The target is a secreted protein, represented here by a sequence that may be just one domain of it. The binding site is mostly helical surface with a few loop residues, mixing acidic, basic and small nonpolar side chains. The binder is an antibody Fv. All structures and binding effects described here are predicted by computation, not measured at the bench.

Target sequence: MTTYVITIPGTFLRDPSDDVRSALVRLLRPADPHHTSLGQQEDLDLLTVNDDNTFSIRLEVTADDSRNAEEDAKRTAASALREAGFAPDEAPLGPATVTGIDNQA

Starting design: VH: EVQLVQSGAEVKKPGESLRISCKGSGYTFNLPPIEWVRQMPGKGLEWMGDIPLLISSTNYSPSFQGHVTISADKSISTAYLQWSSLKASDTAMYYCARSDGSGTIALAYWGQGTLVTVSS VL: DIVMTQTPLSLPVTPGEPASISCKSSQSLGGEDDPIQYLTWYLQKPGQSPQLLIYWASDRASGVPDRFSGSGSGTDFTLKISRVEAEDVGVYYCQNELTKTPTFGQGTKLEIK

The two are predicted to dock like this:
Amino acid sequence: MTTYVITIPGTFLRDPSDDVRSALVRLLRPADPHHTSLGQQEDLDLLTVNDDNTFSIRLEVTADDSRNAEEDAKRTAASALREAGFAPDEAPLGPATVTGIDNQA
Amino acid sequence: EVQLVQSGAEVKKPGESLRISCKGSGYTFNLPPIEWVRQMPGKGLEWMGDIPLLISSTNYSPSFQGHVTISADKSISTAYLQWSSLKASDTAMYYCARSDGSGTIALAYWGQGTLVTVSS
Amino acid sequence: DIVMTQTPLSLPVTPGEPASISCKSSQSLGGEDDPIQYLTWYLQKPGQSPQLLIYWASDRASGVPDRFSGSGSGTDFTLKISRVEAEDVGVYYCQNELTKTPTFGQGTKLEIK
Repeated sequence: MTTYVITIPGTFLRDPSDDVRSALVRLLRPADPHHTSLGQQEDLDLLTVNDDNTFSIRLEVTADDSRNAEEDAKRTAASALREAGFAPDEAPLGPATVTGIDNQA
Repeated sequence: EVQLVQSGAEVKKPGESLRISCKGSGYTFNLPPIEWVRQMPGKGLEWMGDIPLLISSTNYSPSFQGHVTISADKSISTAYLQWSSLKASDTAMYYCARSDGSGTIALAYWGQGTLVTVSS
Repeated sequence: DIVMTQTPLSLPVTPGEPASISCKSSQSLGGEDDPIQYLTWYLQKPGQSPQLLIYWASDRASGVPDRFSGSGSGTDFTLKISRVEAEDVGVYYCQNELTKTPTFGQGTKLEIK
């Protein structure tokens, strides 16, 4: 089992309110990358929303390999967005990528 | 345990108003959208609309836009489906449903259904 | 709106035999590079509410026997039952979960002949 930091890019095609952004952070907080050495050292934010409504979600995921970690992270992000009221085509996600590996495991 | 409990069966006449309810229990404050599904007698499932409980943006199927009103009272975890003037063609079973909050986005939990009969 | 087309609409099966149900969407329910396919299967047994069987095209919901399997991508999806049991009778529905108007297929009635 290895702990990964996975970045999932996306685009809001419907503007998120401040309440929605706060709800997304709350839903994703259990996977906050600040629990990893890399997340603390780089101060990696759980959610970044840019002025053009693109966003990045960064999650810590423990899995057997990077492919499983990427799939698990993308499922977590998709679920949180749906709970926040976004259909998948209202906030389409791009490919998940490994952006960090926590070497303590 | 997550449950959706719907209000009881209704027998109404054309032109009457009606509001049916769907009460969620067994989960915490962060509710996923509540969705409504119609099933006419002997027919398939039809998605009617949903209400995301974190925001005010209700969505409707084009077939139901303007014919029903979906609303919610978040303080009691209850969603509503409402008609101002029922028609005989509104005779159907109505289900509410939601996802498994932190698992899948598919409709994992379904209410027991509310049978609405509209007849002269 | 996405049109979901199921075939067959009626599926008589002998117990112990396999069954296969097709669902086709009018547009893709997942990107080429996206492992997620936003297609869901439900079963409605006689006199009951619908129950979730398969989500994201191939993931079994909790408590669903492994004789049920889903597959497919893009616009073509399949639900298979490896050996039909009497308790599997009912109407099977596919649903698009991609858009904010998540439409159902017409249903496939599985019955014991």

Numbering is sequential along each chain and follows no antibody scheme. Binder residues always carry VH or VL, and all other residues are the target's. At the start, VH faces V20, L27 and the stretch from S79 to G85, while VL faces K74, R75 and P88 to E90. Each candidate is built on and compared with the working design, the best so far.

## Candidate 1

VH D50Y with VL Y38L underperforms the starting design in silico. VH D50, in CDR-H2, forms a salt bridge with R82. Tyrosine hydrogen-bonds to that arginine and packs against it, but offers no countercharge. In CDR-L1, leucine keeps the tyrosine's contact with P88, while VH P52 loses G85. Either substitution could be responsible, and neither is kept.

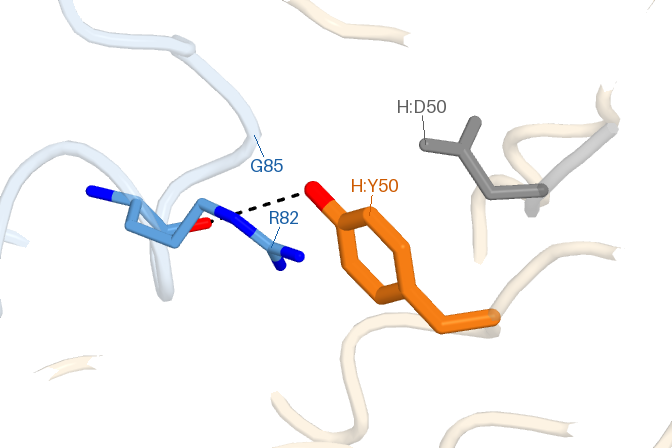
VH D50Y near R82 and G85, with the old side chain in gray, the new one in orange and target residues in blue. Dashes in these pictures mark polar contacts in a single prediction; a bond that most other predictions lack is treated as absent in the text.

## Candidate 2

For VL Y38K with VL D59G, the predicted effect is strongly negative. The pair removes an aromatic ring from P88 and breaks up the salt bridge between VL D59, in CDR-L2, and R75. Losing both may be too much, but the complex cannot be modelled reliably, so the new contacts are unknown. The working design stays.

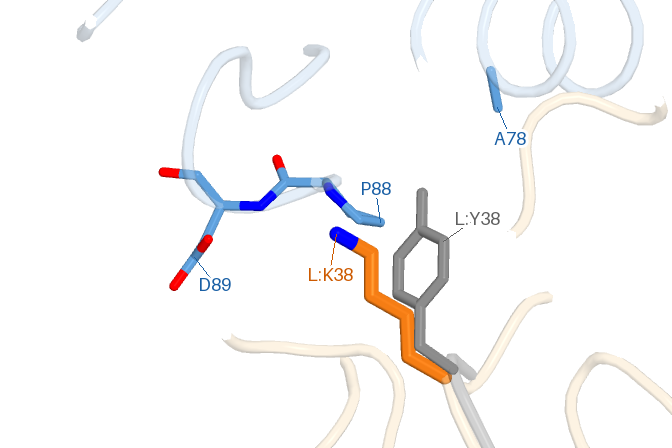
VL Y38K laid onto the earlier design's pose, with A78, P88 and D89.

## Candidate 3

VL P35D with VL K100R has an essentially neutral predicted effect. VL position 35, in CDR-L1, makes no stable contact either way. In CDR-L3, arginine adds a salt bridge to the lysine's packing on E90, but also approaches the like-charged R14. The VH G101 backbone gains a hydrogen bond to S79, while VL I36 leaves K74 and VL D59 loses its salt bridge. Gains and losses may cancel, and the pair is dropped.

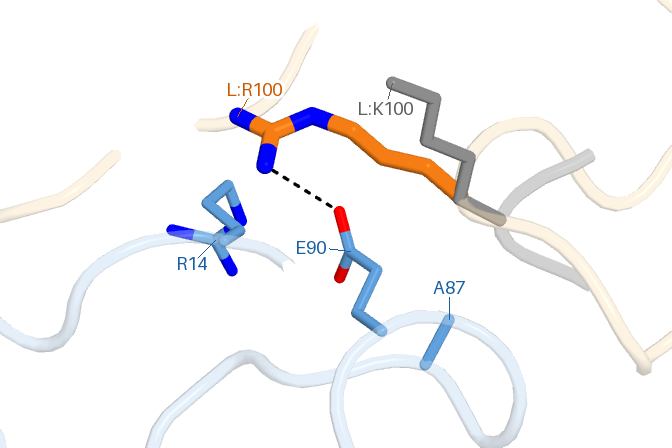
VL K100R with R14, A87 and E90.

## Candidate 4

Combining VL I36R and VL K100N gives a negative predicted effect. VL I36, in CDR-L1, packs against K74, whereas arginine puts a positive charge close to R75. The VL D59 salt bridge to R75 also goes. Repulsion at this basic patch plausibly outweighs the new hydrogen bonds from VL N100 to E90 and from VH G101 to S79. Neither substitution is retained.

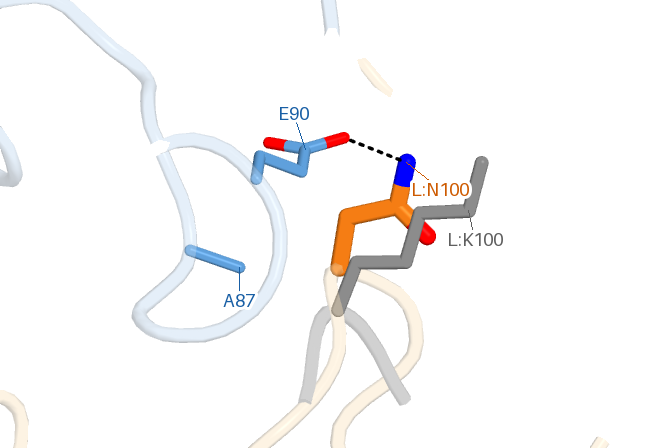
VL K100N beside A87 and E90.

## Candidate 5

With VL D34Y and VL I36F, both in CDR-L1, performance in silico is about level. The tyrosine trades a salt bridge with K74 for packing on P88, D89 and P92, and the phenylalanine lies against R75 as well as K74. Broader aromatic contact seems to compensate for the lost charge pair, but no more. The working design is unchanged.

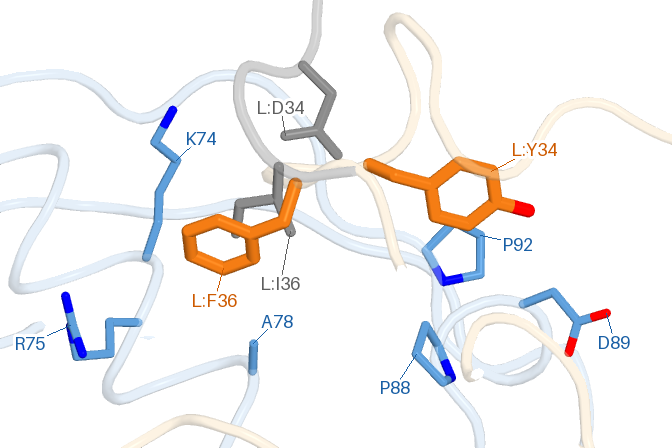
VL D34Y and VL I36F, with the old binder laid onto the new pose, near K74, R75, A78, P88, D89 and P92.

## Candidate 6

The set VH E35H, VH G101S, VL Y38S and VL E97S underperforms in silico. VH E35, in CDR-H1, has a salt bridge with R82, which histidine only grazes. The small VL S38 likewise hardly reaches P88. VH position 101 and VL position 97, in the CDR3 loops, are marginal contacts before and after. The lost salt bridge and ring packing are the likeliest causes, and the set is discarded.

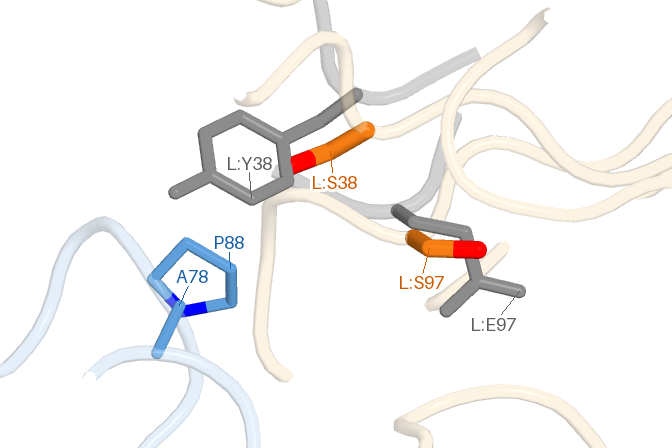
VL Y38S and VL E97S near A78 and P88.

## Candidate 7

VH L31D with VL I36D outperforms the starting design in silico. VL D36 keeps the packing on K74 and adds salt bridges to K74 and R75. An acid suits this basic patch, consistent with the setback when arginine is tried here. In CDR-H1, VH L31 has no lasting contact, but VH D31 hydrogen-bonds to E83 through its backbone. VH N30 also packs on E83, and the VH T104 backbone bonds to S79. The credit cannot be divided, and both substitutions enter the working design.

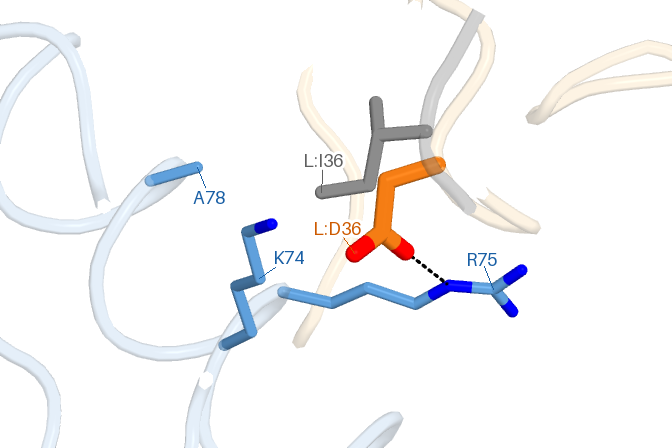
VL I36D with K74, R75 and A78.

## Candidate 8

The predicted effect of VH P52V with VL L98E is roughly neutral. In CDR-H2, valine extends the proline's contact with G85 to A84. In CDR-L3, glutamate gives up the leucine's packing on P88 but still touches D89 and keeps the backbone-to-backbone hydrogen bond there, which needs no particular side chain. VH I105 also leaves P88, and VL D36 loses its salt bridge to K74. The contacts do not show why these losses cost so little. The pair is not adopted.

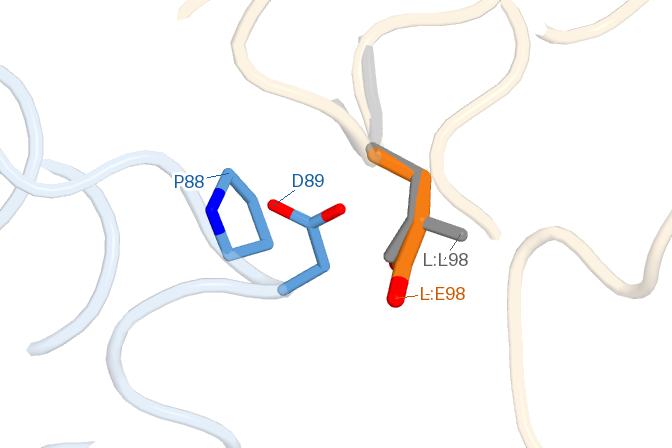
VL L98E beside P88 and D89.

## Candidate 9

VH I105L together with VL P35I underperforms in silico. In the working design, VH I105 in CDR-H3 packs against S79, R82 and P88, and VL P35 rests on E71. Leucine, branched differently, misses S79, and the VH T104 hydrogen bond to S79 disappears. VL I35 makes no lasting contact. Shape may matter more than hydrophobicity at these positions, and both original residues stay.

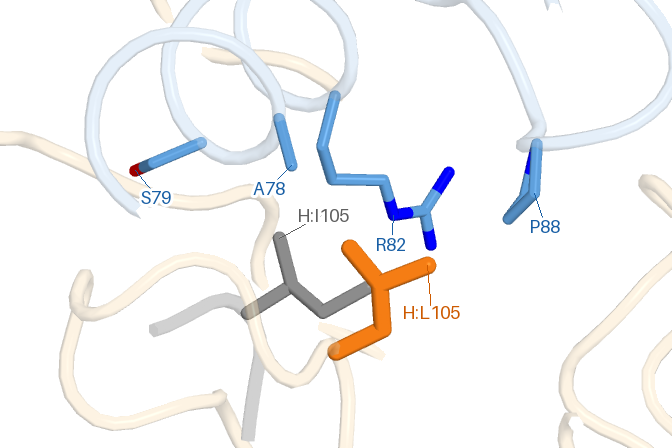
VH I105L among A78, S79, R82 and P88.

## Candidate 10

For VH G101S and VL L98S, the predicted effect is negative. VH G101, in CDR-H3, now has a backbone hydrogen bond to S79, which serine reduces to a glancing contact. VL S98 keeps the backbone bond to D89 but none of the leucine's packing on P88 and D89. Glycine may permit a close approach that a side chain hinders, though the lost packing could also contribute. Neither is carried forward.

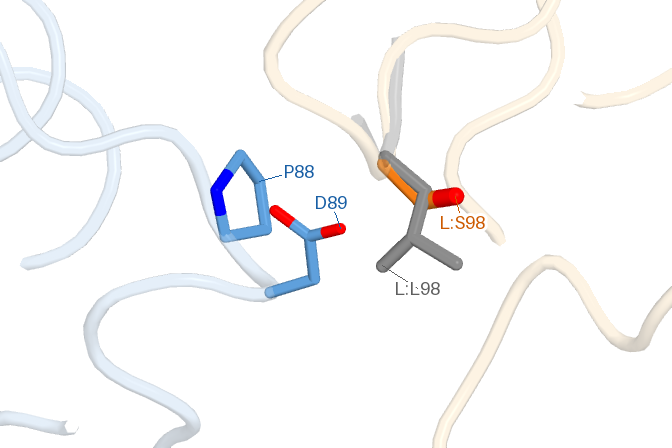
VL L98S beside P88 and D89.

## Candidate 11

Pairing VH G101Y with VL D59G also underperforms in silico. Despite its size, the tyrosine finds no stable contact, and the backbone bond to S79 is lost. R75 loses its salt bridge with VL D59 and also the one with VL D36, while VH N30 leaves E83. Both chains appear to loosen their hold, and the working design stands.

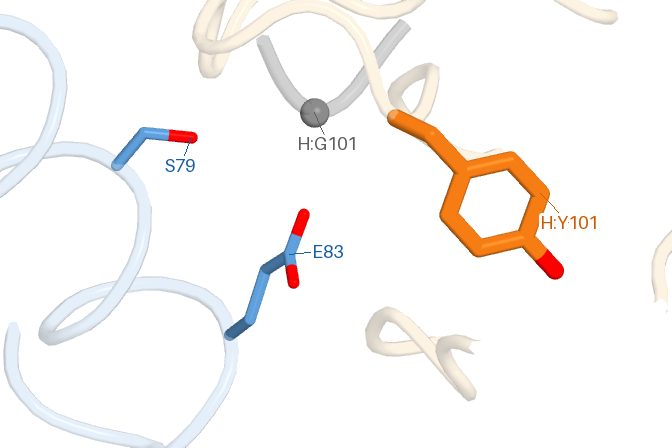
VH G101Y near S79 and E83.

## Candidate 12

VL P35T with VL D59Y has a negative predicted effect. Threonine loses the proline's packing on E71. Tyrosine hydrogen-bonds to R75 and packs against it, but cannot reproduce the aspartate's salt bridge. The VL D36 bridge to R75 and the VH T104 bond to S79 go too. This suggests that neutral contacts are a poor exchange for acids around R75, and the pair is set aside.

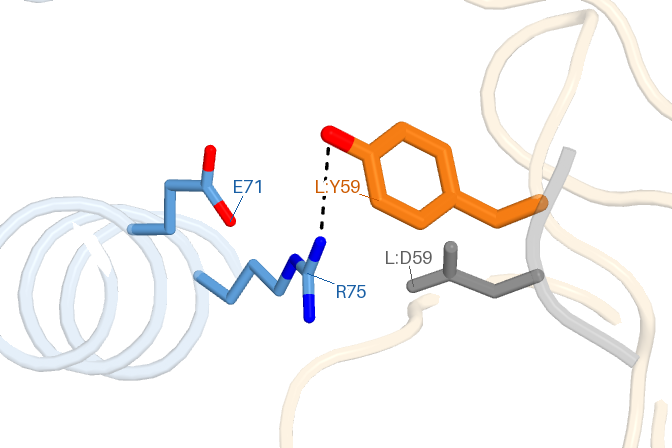
VL D59Y with E71 and R75.

## Candidate 13

In silico, VH P52H with VH I105K underperforms the working design. Histidine exchanges packing on G85 for a hydrogen bond to the R82 backbone. Lysine touches only R82, giving up S79 and P88 and bringing a positive side chain to an arginine. VH N30, VH P32 and VH P33 all lose their packing on E83. The reduced packing probably outweighs the new bond, and neither substitution is kept.

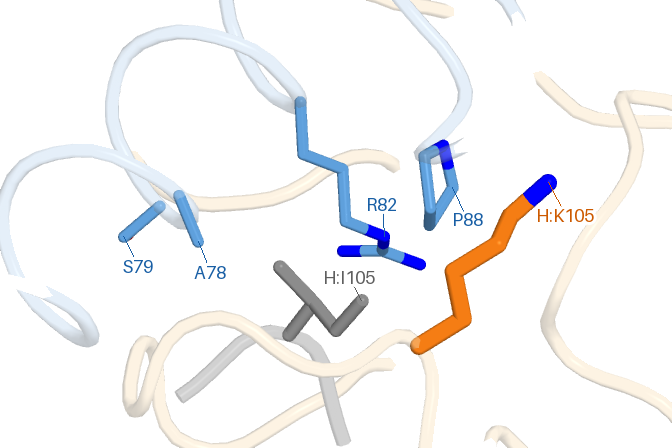
VH I105K among A78, S79, R82 and P88.

## Candidate 14

The predicted effect is negative for VH G101Y with VL L98F. Phenylalanine preserves the leucine's contacts with P88 and D89, including the backbone bond. The tyrosine again loses the bond to S79 and only brushes E83, while VH N30 leaves E83 and VH I105 leaves P88. Suspicion falls on replacing the glycine, although it is never tested alone. The working design remains as it is.

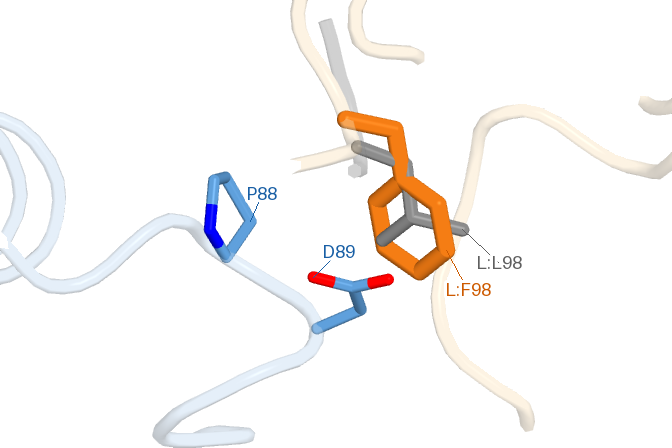
VL L98F beside P88 and D89.

## Candidate 15

VH P33K with VH P52G has a positive predicted effect. In CDR-H1, VH P33 packs on R82 and E83. Lysine keeps the E83 packing and adds a backbone hydrogen bond to it, plausibly because it has the amide hydrogen that proline lacks. VH G52 no longer holds G85, but VH I55 reaches A23 and VH S99 hydrogen-bonds to E83.

The gain comes even though VH D50 loses its R82 salt bridge and VH N30 and VH P32 lose their packing on E83. Removing the prolines may let the loops settle into a better fit. Both substitutions join the working design.

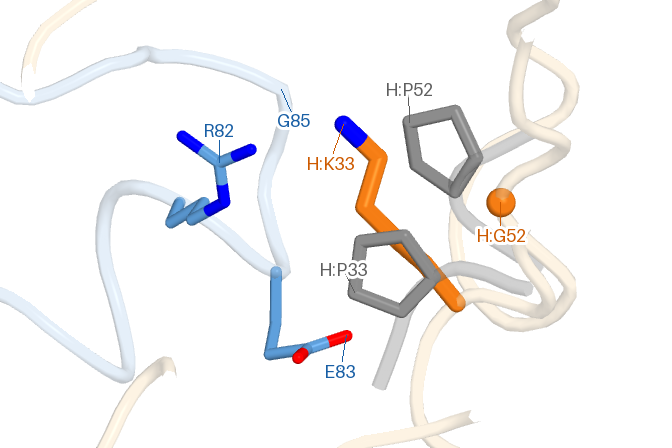
VH P33K and VH P52G with R82, E83 and G85.

## Candidate 16

The combination of VH P32H, VL G31Y, VL E97H and VL K100S outperforms the working design in silico. VH P32, in CDR-H1, only skims E83, whereas histidine packs on it and forms a hydrogen bond. VL Y31, in CDR-L1, comes lightly against P88, D89 and P92, where glycine has no stable contact. VL positions 97 and 100 stay peripheral.

Salt bridges form from VH D31 to R26 and, once again, from VL D34 to K74. VL D36 shifts its packing from K74 to R75, VH I55 leaves A23, and VL P35 loses a backbone bond to R75. VH H32 makes the clearest direct gain, but its share is not isolated. All four substitutions are kept.

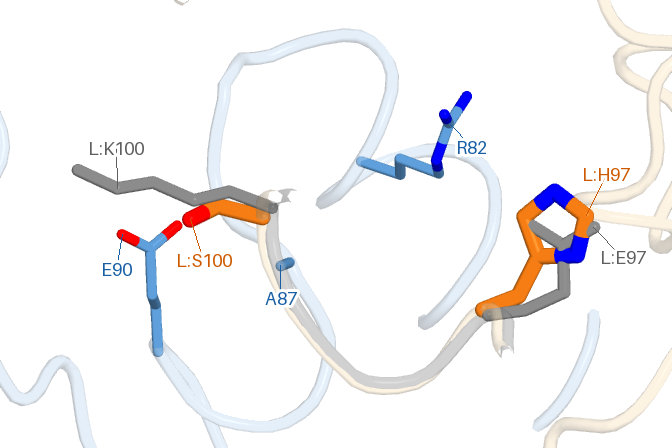
VL K100S and VL E97H near R82, A87 and E90.

## What the target wants

Candidate 16 is the best design overall and strongly outperforms the start in silico, with a confidently modelled interface. It carries VH L31D, VH P32H, VH P33K, VH P52G, VL G31Y, VL I36D, VL E97H and VL K100S.

Final design: VH: EVQLVQSGAEVKKPGESLRISCKGSGYTFNDHKIEWVRQMPGKGLEWMGDIGLLISSTNYSPSFQGHVTISADKSISTAYLQWSSLKASDTAMYYCARSDGSGTIALAYWGQGTLVTVSS VL: DIVMTQTPLSLPVTPGEPASISCKSSQSLGYEDDPDQYLTWYLQKPGQSPQLLIYWASDRASGVPDRFSGSGSGTDFTLKISRVEAEDVGVYYCQNHLTSTPTFGQGTKLEIK

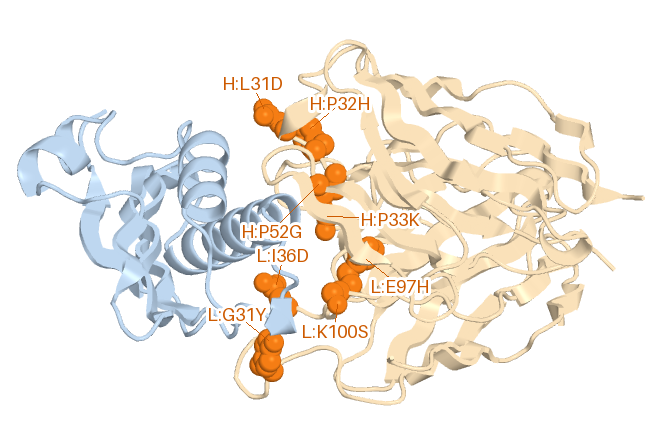
The whole final complex, with the target in pale blue, the binder in pale orange and side chains that differ from the start as orange spheres.

Because substitutions are always tested in groups, preferences at single positions are inferences. The predictions favor acids facing the target's basic residues: VL D34 at K74, VL D36 and VL D59 at R75, VH E35 at R82 and VH D31 at R26. The fit is imperfect, since VL D36 also lies near the acidic E71. At E83 they favor hydrogen-bond donors, supplied by VH H32, VH S99 and the backbone of VH K33.

Nonpolar packing completes the modelled interface, with VL Y38 on P88, VL W56 on R75, VH I105 on S79 and R82, VH L54 on A23 and L27, and VH I55 on D19, V20 and A84. VL position 98 holds D89 through its backbone and appears to allow some side-chain variety.

The predictions argue against a positive charge at VL position 36, removing the acid at VL position 59 or the ring at VL position 38, and replacing VH I105 or VH G101.